Fitting a helical minibinder to a loop-rich site on a Halolamina protein

A site built largely from loops poses an awkward chemical problem. Its exposed backbone groups, acidic side chains and glutamines are comfortable in water, so a binder must replace the hydrogen bonds it displaces while covering the few nonpolar patches available. Here that site belongs to a Halolamina protein annotated as a Tat (twin-arginine translocation) pathway signal sequence, and the binder has 90 residues.

Target sequence: MERRTFLTGAAGALTMIAGCVGSNPETPDDGPAASETPTATPASPTITARSLEPRQDCEEPGSATIAAAGATVTVDGCIVGKNGCMVASLVSATYDADADELAVRVATRDESDEDEACTQQLVNRGYTVTVEFDGGLPGTTTVTHDGVDGEQQVAQSETGG

Starting binder: NFPEDMTEYEFERFMDISLYYLEYYIEERNADEDVRANYRYIRDLYYRQKRRGGLGDRYFARRIYRLAEYLFDQFYDRYGVDIEYIVLNR

In silico complex, binder last:
């Protein structure tokens, strides 16, 4: 059986939306031949929202826990900063359709004010990243930290079906 | 390949010896409190993982190795002692 081309769909229905602006097109339905089988065509996952919220300090630095529920992938992590002014920051959350993979990259960012002195101690910075999807969840999620210890993948998990 | 081409045994010895020399030179140079805090942070993290039998975890091993490198560099920059060189050439 040939691999089906991913099709995009209308709002409120499981249809493929291809070539849309803003990642959630309504109904670029091109093919009347598809009507013989009124089964929703699997859509390629599309990110609709991404955010990072700080958490209280964490005990397992360089770690992350990946969870998937409903239309959401959640990452609770702990990144190491080089000094007390560093905070967790979401560098990117990108979905690669060829690999069916969500890649989440978190780094530390200097949040000091112009006159603020920063303690030169290593710090743990907890965070929660939330990535919301339309059209299904990614098959795999990876998390990478770019903190004081450099860029390193810290977690990988199956997140979809 | 593991951390930096060491076996798990070699890695454990490297870390044990590194922490010993770090503690020695921290006291010998009466290092600043932030350096001492960084030593304790790394030491506590390492020994916690060691108690779990988890030193063979590649992600942990790379992380703690890089943190040790950070502290070695910090110590050299402030106090002029290349502790890592001493460890590797003891």
């Amino acid at each position: 059986m040939e691999r089906r081309t991913f099709l995009t769909g209308a709002a409120g229905a499981l249809t493929m939306i291809a070539g849309c602006v803003g990642s959630n097109p309504e109904t670029p339905d091109d093919g009347p031949a598809a009507s013989e089988t009124p089964t929703a065509t699997p859509a390629s996952p599309t990110i609709t929202a991404r955010s990072l919220e700080p958490r209280q300090d964490c005990e397992e630095p360089g770690s992350a826990t990946i969870a998937a529920a409903g239309a959401t992938v959640t990452v609770d992590g702990c990144i190491v900063g080089k000094n007390g002014c560093m905070v967790a920051s979401l560098v990117s959350a990108t979905y690669d359709a060829d690999a069916d993979e969500l890649a989440v990259r978190v780094a530390t960012r200097d949040e000091s004010d112009e006159d603020e002195a920063c303690t030169q101690q290593l710090v743990n910075r907890g965070y929660t990243v939330t990535v919301e999807f339309d059209g299904g969840l990614p098959g795999t999620t990876t998390v990478t930290h770019d903190g004081v210890d450099g860029e390193q993948q810290v977690a990988q998990s199956e997140t979809g079906g | 390949n593991f951390p930096e081409d060491m076996t798990e045994y070699e890695f454990e010895r490297f870390m044990d010896i590194s922490l010993y020399y770090l503690e020695y030179y921290i006291e010998e140079r009466n290092a600043d409190e932030d350096v001492r805090a960084n030593y304790r942070y790394i030491r506590d993290l390492y020994y916690r993982q060691k108690r779990r039998g988890g030193l063979g975890d590649r992600y942990f091993a790379r992380r703690i190795y890089r943190l040790a490198e950070y502290l070695f560099d910090q110590f050299y920059d402030r106090y002029g002692v290349d502790i890592e060189y001493i460890v590797l050439n003891r």

Every structure and binding outcome here is predicted by computation, and none is measured.

In the starting model, the binder's helix 2 runs from the target's Gln120 and Leu122 to its Glu60 and Pro61, while helix 3 lies by the target's Val148 and Asp149. All swaps are in the binder. Each mutant is built on, and compared with, the best design so far, and its swaps carry forward only if it ranks higher.

After I42R, Y59L and Y70Q, predicted affinity is far lower. The binder's Ile42 and Tyr70 originally rest against the target's Leu122, with Tyr70 also covering target Val148. The mutant cannot be placed reliably. Polar replacements plausibly suit this greasy patch poorly, though the three effects cannot be separated.

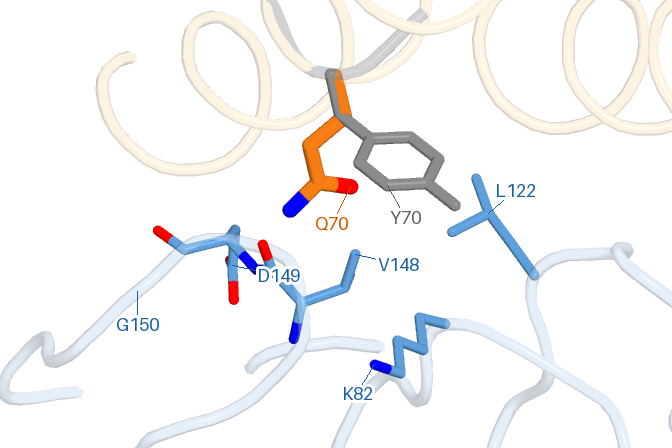
Y70Q overlaid on the earlier pose near target Leu122 and Val148, with the old side chain gray, the new one orange and target residues blue. Only one of the repeated predictions is pictured each time, with dashes for its possible hydrogen bonds; the text counts only contacts that most of the models share.

If you make D34S and N38V, predicted binding drops sharply, and no dependable pose remains. The binder's Asp34 ordinarily touches target Gln120, while its Asn38 hydrogen-bonds to the target backbone at Gln120 and Leu122. An amide can both donate and accept hydrogen bonds; valine's side chain does neither, which may explain part of the loss.

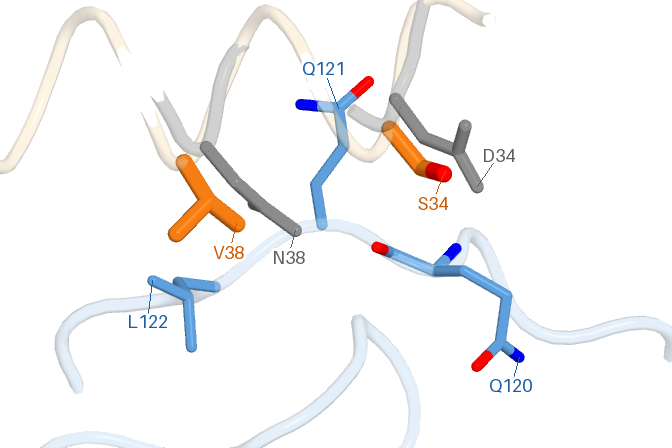
N38V and D34S overlaid on the earlier pose beside target Gln120, Gln121 and Leu122.

Mutant Y41I with R58F shows diminished binding in the prediction. The binder's Ile41 touches the target's Val80, Leu122, Val123 and Asn124, but lacks tyrosine's hydrogen bond to that asparagine. The pose shifts, and the binder's Asn38 and Arg48 each lose a bond to the target backbone. New packing apparently fails to compensate. Binder position 58 has no lasting contact either way.

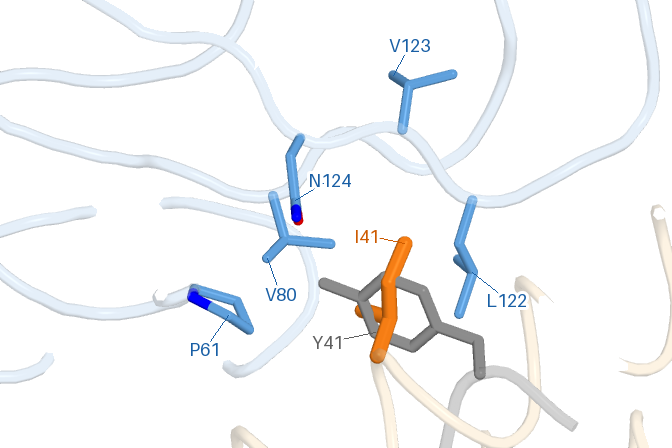
Y41I among target Val80, Leu122, Val123 and Asn124.

After I17L and Y70H, computed affinity is higher, and both swaps carry forward. The binder's smaller His70 ring stays against target Val148 but gives up target Leu122. Position 17, in the binder's helix 1, has no sustained target contact before or after. These contacts do not readily explain the gain.

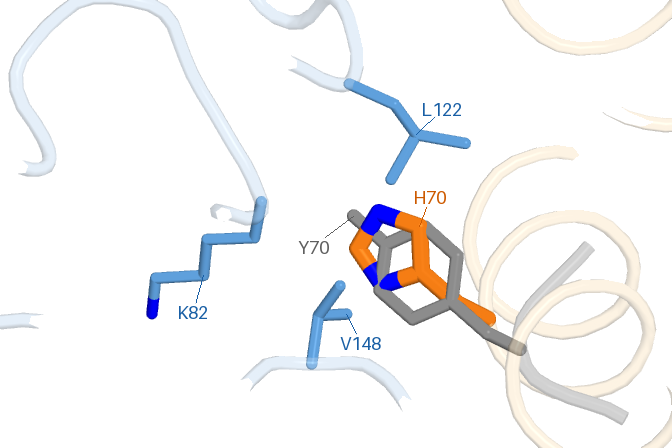
Y70H near target Lys82, Leu122 and Val148.

If you make I64G and R66N, modelled binding goes down. The binder's Asn66 keeps arginine's contact with target Asp149, leaves target Gly150 and hydrogen-bonds to target Gln152, while binder Arg63 loses its salt bridge to that aspartate. Binder position 64 does not hold the target, but glycine there could loosen helix 3.

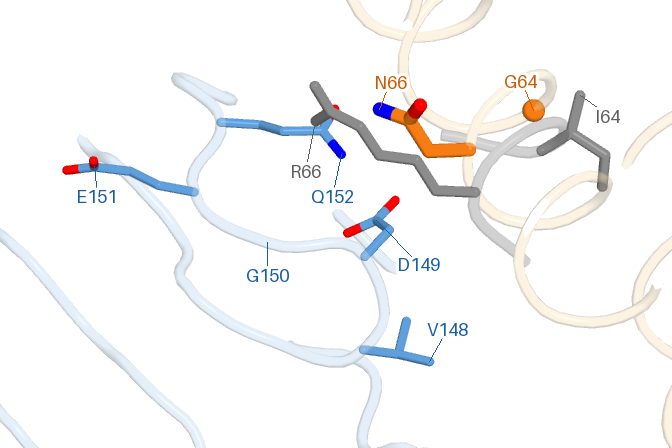
R66N and I64G, with target Asp149, Gly150 and Gln152.

Mutant N38S, R48K and R78A has greatly diminished predicted binding, with no trustworthy placement. Serine is probably too short to reproduce the two backbone bonds of the binder's Asn38. Lysine keeps the charge of binder Arg48, but may not both pair with target Glu60 and bond to the backbone of target Glu59. Binder Arg78 only grazes target Gln120 beforehand.

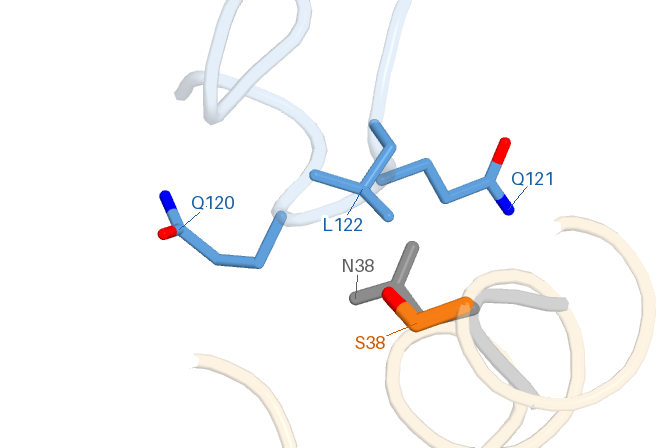
N38S overlaid on the earlier pose beside target Gln120, Gln121 and Leu122.

After R63L and N66's replacement of arginine (R66N), expected affinity is higher, giving a new best design so far. The binder's Leu63 lies against the target's Pro61 and Gly62, giving up arginine's backbone bond and salt bridge. Binder Asn66 now hydrogen-bonds to the backbone of target Asp149. Since R66N also appears in the weaker I64G mutant, its companion swap seems to matter.

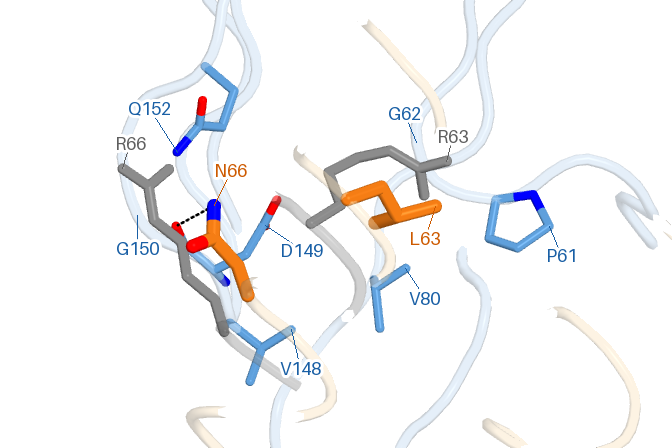
R63L and R66N near target Pro61, Gly62 and Asp149.

If you make A37N, L63Y and N66Y, predicted binding falls steeply. The binder's Asn37 adds a hydrogen bond to target Gln121, and its Tyr63 reaches the target's Val80, Gln152 and Val154. Binder Tyr66, however, trades the bond to the target's Asp149 backbone for contact with Gln152. Two large rings may fit poorly here despite touching more surface.

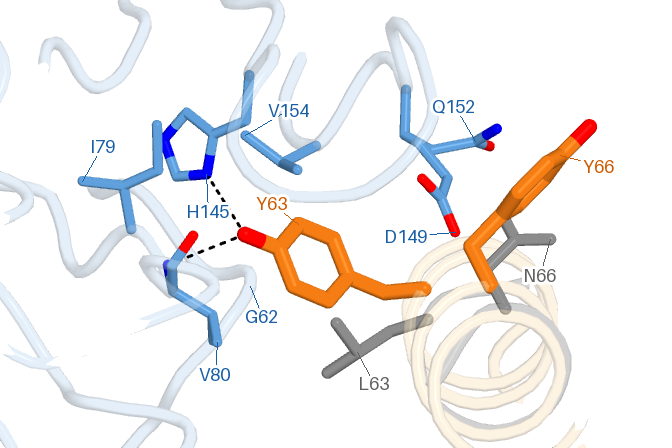
L63Y and N66Y among target Val80, Asp149, Gln152 and Val154.

Mutant N38T with L67F is predicted to bind far more weakly, and its pose is uncertain. Both original side chains touch the target's Leu122. Threonine lacks the amide that bonds to the target backbone, and phenylalanine may crowd the space leucine fills, so either could be responsible.

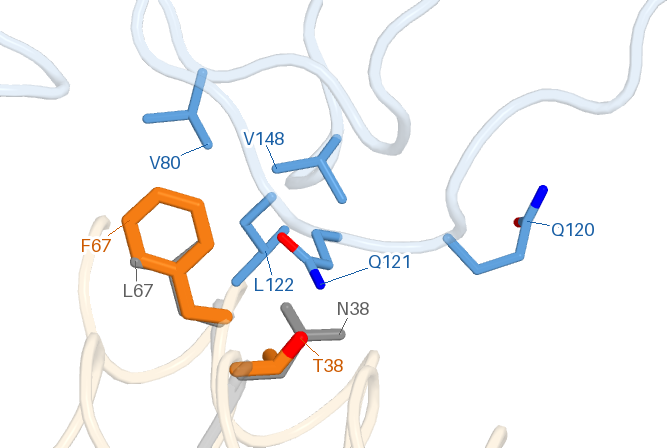
N38T and L67F overlaid on the earlier pose near target Gln120, Leu122 and Val148.

After D34Y, Y59V and N66E, computed affinity is much lower, with no reliable arrangement to inspect. Beforehand, the binder's Asp34 meets target Gln120, its Tyr59 covers target Gln153 and Val154, and its Asn66 bonds to target Asp149. Glutamate beside that aspartate could bring charge repulsion, one of several possible causes.

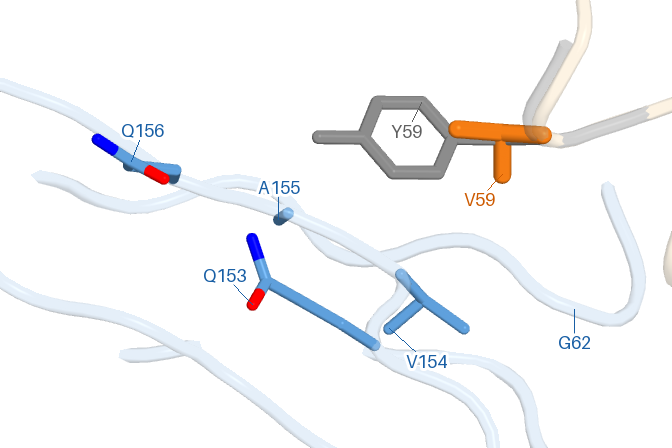
Y59V overlaid on the earlier pose near target Gln153 and Val154.

If you make R48T, Y59L and L67V, modelled binding goes down. The binder's Leu59 still touches target Val154, and its Val67 still touches target Leu122. Binder Thr48, though, loses both the salt bridge to target Glu60 and the bond to the target's Glu59 backbone. Short and uncharged, it is the likeliest culprit.

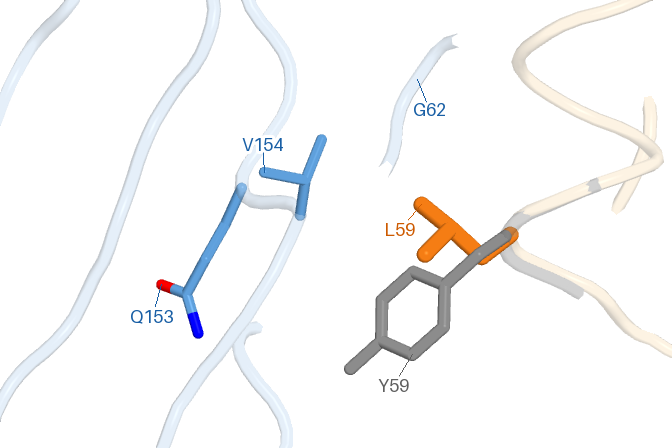
Y59L near target Gln153 and Val154, with the old binder overlaid on the new pose.

Mutant R52Q, L63A and N66G shows severely diminished computed binding and cannot be positioned with confidence. The swaps remove a charge that pairs with target Glu60, shrink the side chain covering target Pro61 and Gly62, and delete the amide that bonds to target Asp149. Several supports probably fail together.

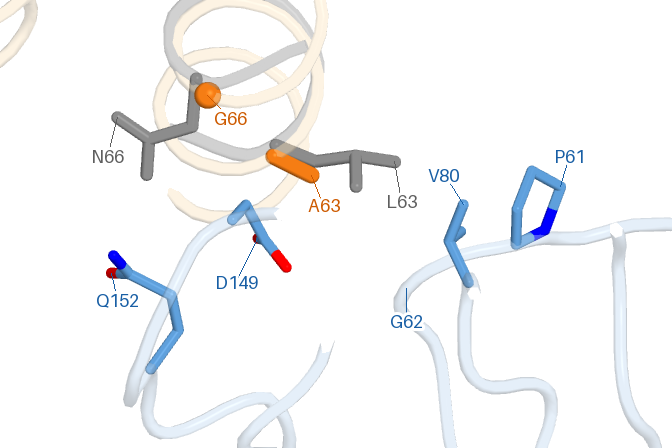
L63A and N66G overlaid on the earlier pose near target Pro61, Gly62 and Asp149.

After A37L and L45H, predicted affinity is far lower. Binder position 37 still touches target Gln121, and position 45 still touches target Pro61, so the contacts leave the drop unexplained. Leucine may be too bulky at the first position, or histidine too polar for the proline ring at the second.

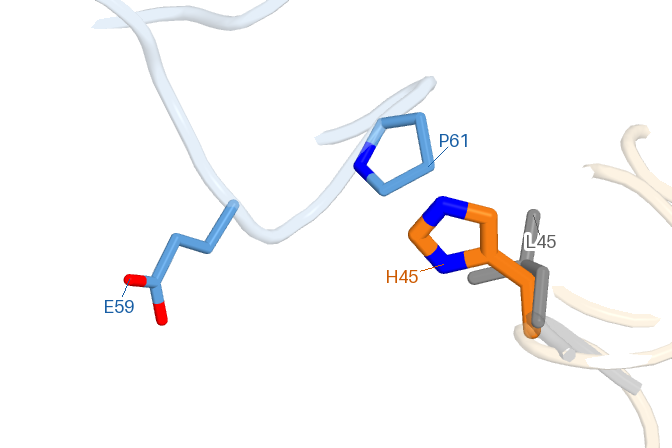
L45H beside target Glu59 and Pro61.

If you make A37G and L63M, expected binding stays about level, and neither swap is kept. The binder's Gly37 scarcely reaches target Gln121, while its Met63 keeps target Pro61 and exchanges target Gly62 for Asp149. New hydrogen bonds from binder Glu33 and Asp34 to target Gln121 and Gln120 may offset the lost packing.

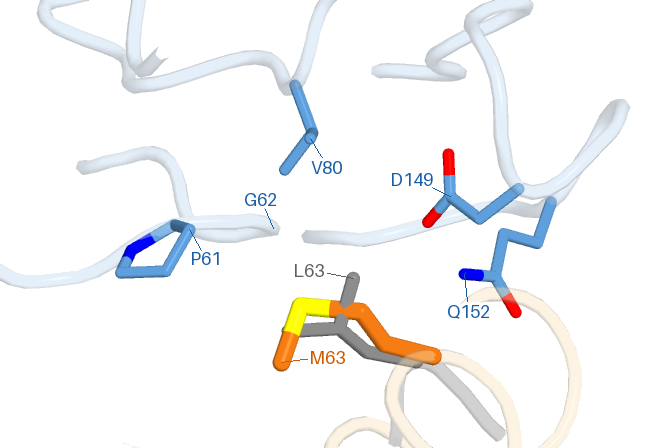
L63M near target Pro61, Gly62 and Asp149.

Mutant Y59N, L63R and R78K has enhanced predicted binding and becomes the best design so far. The binder's restored Arg63 bonds to the target's Pro61 backbone and lies along its Gly62, Asp149 and Gln152. Binder Asn59 and Lys78 make little or no contact, while binder Asp34 gains hydrogen bonds to target Gln120 and Gln121. Arginine plausibly suits this acidic neighborhood, but its earlier removal also accompanies a gain, so it cannot take sole credit.

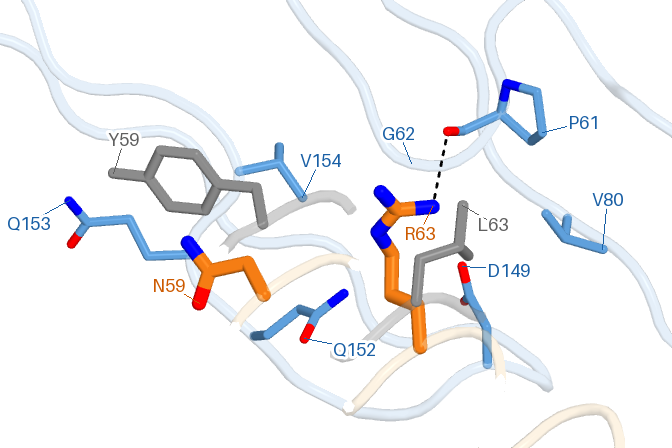
L63R and Y59N near target Pro61, Asp149, Gln152 and Gln153.

After D34G and L67F, modelled affinity is much lower. The binder's Gly34 loses aspartate's hydrogen bonds to target Gln120 and Gln121. Binder Phe67 gains target Val80 but leaves target Asp149, and binder Ile42 and Arg63 also lose packing. Lost bonds and crowding by the ring could both contribute.

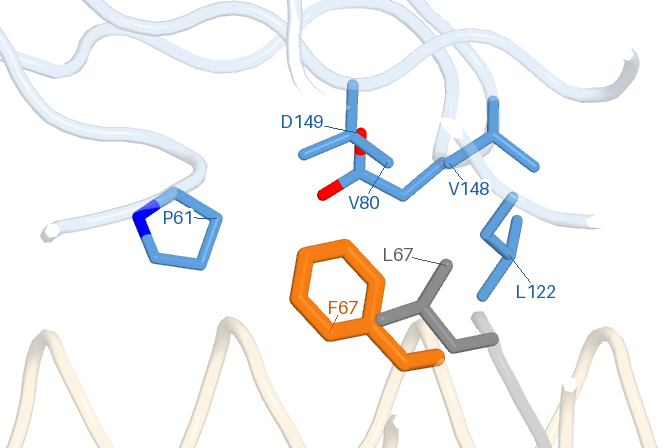
L67F among target Val80, Leu122 and Val148.

If you make E33S and D34S, predicted binding goes far down, leaving no credible pose. The binder's Glu33 only brushes target Gln121, whereas its Asp34 bonds to that residue and to the target's Gln120 backbone. Losing the aspartate is therefore the more likely cause.

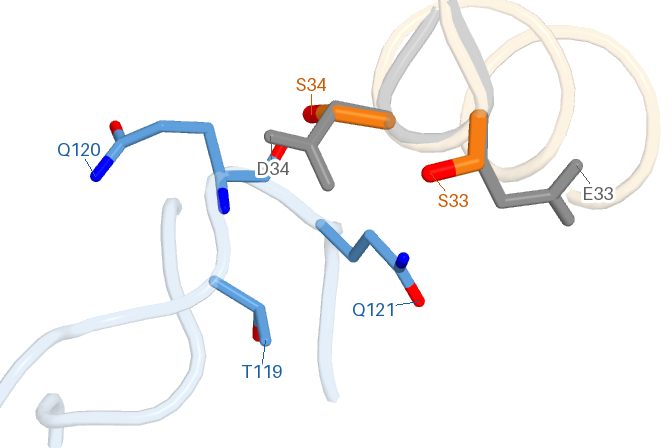
D34S and E33S overlaid on the earlier pose beside target Thr119, Gln120 and Gln121.

The best design overall is the Y59N, L63R and R78K mutant, predicted to bind far better than the start. With Arg63 restored, its net differences from the start are I17L, Y59N, R66N, Y70H and R78K.

Final binder: NFPEDMTEYEFERFMDLSLYYLEYYIEERNADEDVRANYRYIRDLYYRQKRRGGLGDRNFARRIYNLAEHLFDQFYDKYGVDIEYIVLNR

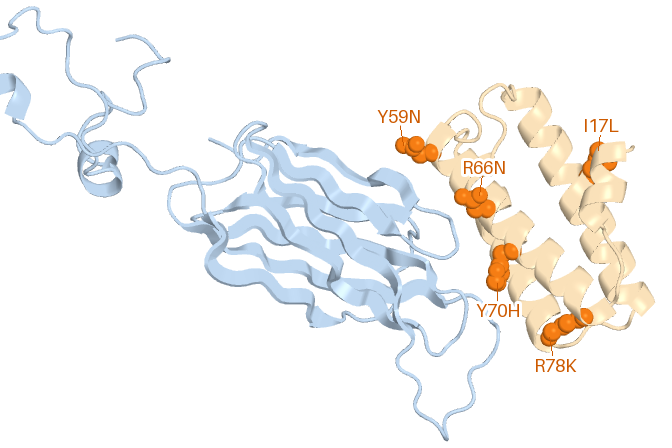
The final complex, with the target pale blue, the binder pale orange and side chains that differ from the start as orange spheres.

The predictions favor a binder that satisfies the target's exposed loop backbone around a compact nonpolar center. On binder helix 2, that means Asp34 and Asn38 bonding to the target's Gln120 to Leu122 loop, a small residue at 37, and Tyr41 bonding to target Asn124. Binder Arg48 and Arg52 supply long, positive side chains for target Glu60. The binder's aliphatic Ile42, Leu45 and Leu67 cover the target's Leu122, Pro61 and Val148.

On binder helix 3, the models favor Asn66 against the target's Asp149 backbone and His70 against its Val148, with binder Gln74 adding a bond to the target's Gln120 backbone. Binder position 63 accommodates arginine, leucine or methionine, and position 59 need not be aromatic.

The predictions argue against replacing binder Asp34 or Asn38, putting polar groups at 42 or 45, removing the arginines at 48 or 52, or adding large rings at 63, 66 or 67. Because every mutant combines swaps, each of these preferences is an inference from the pattern across the series.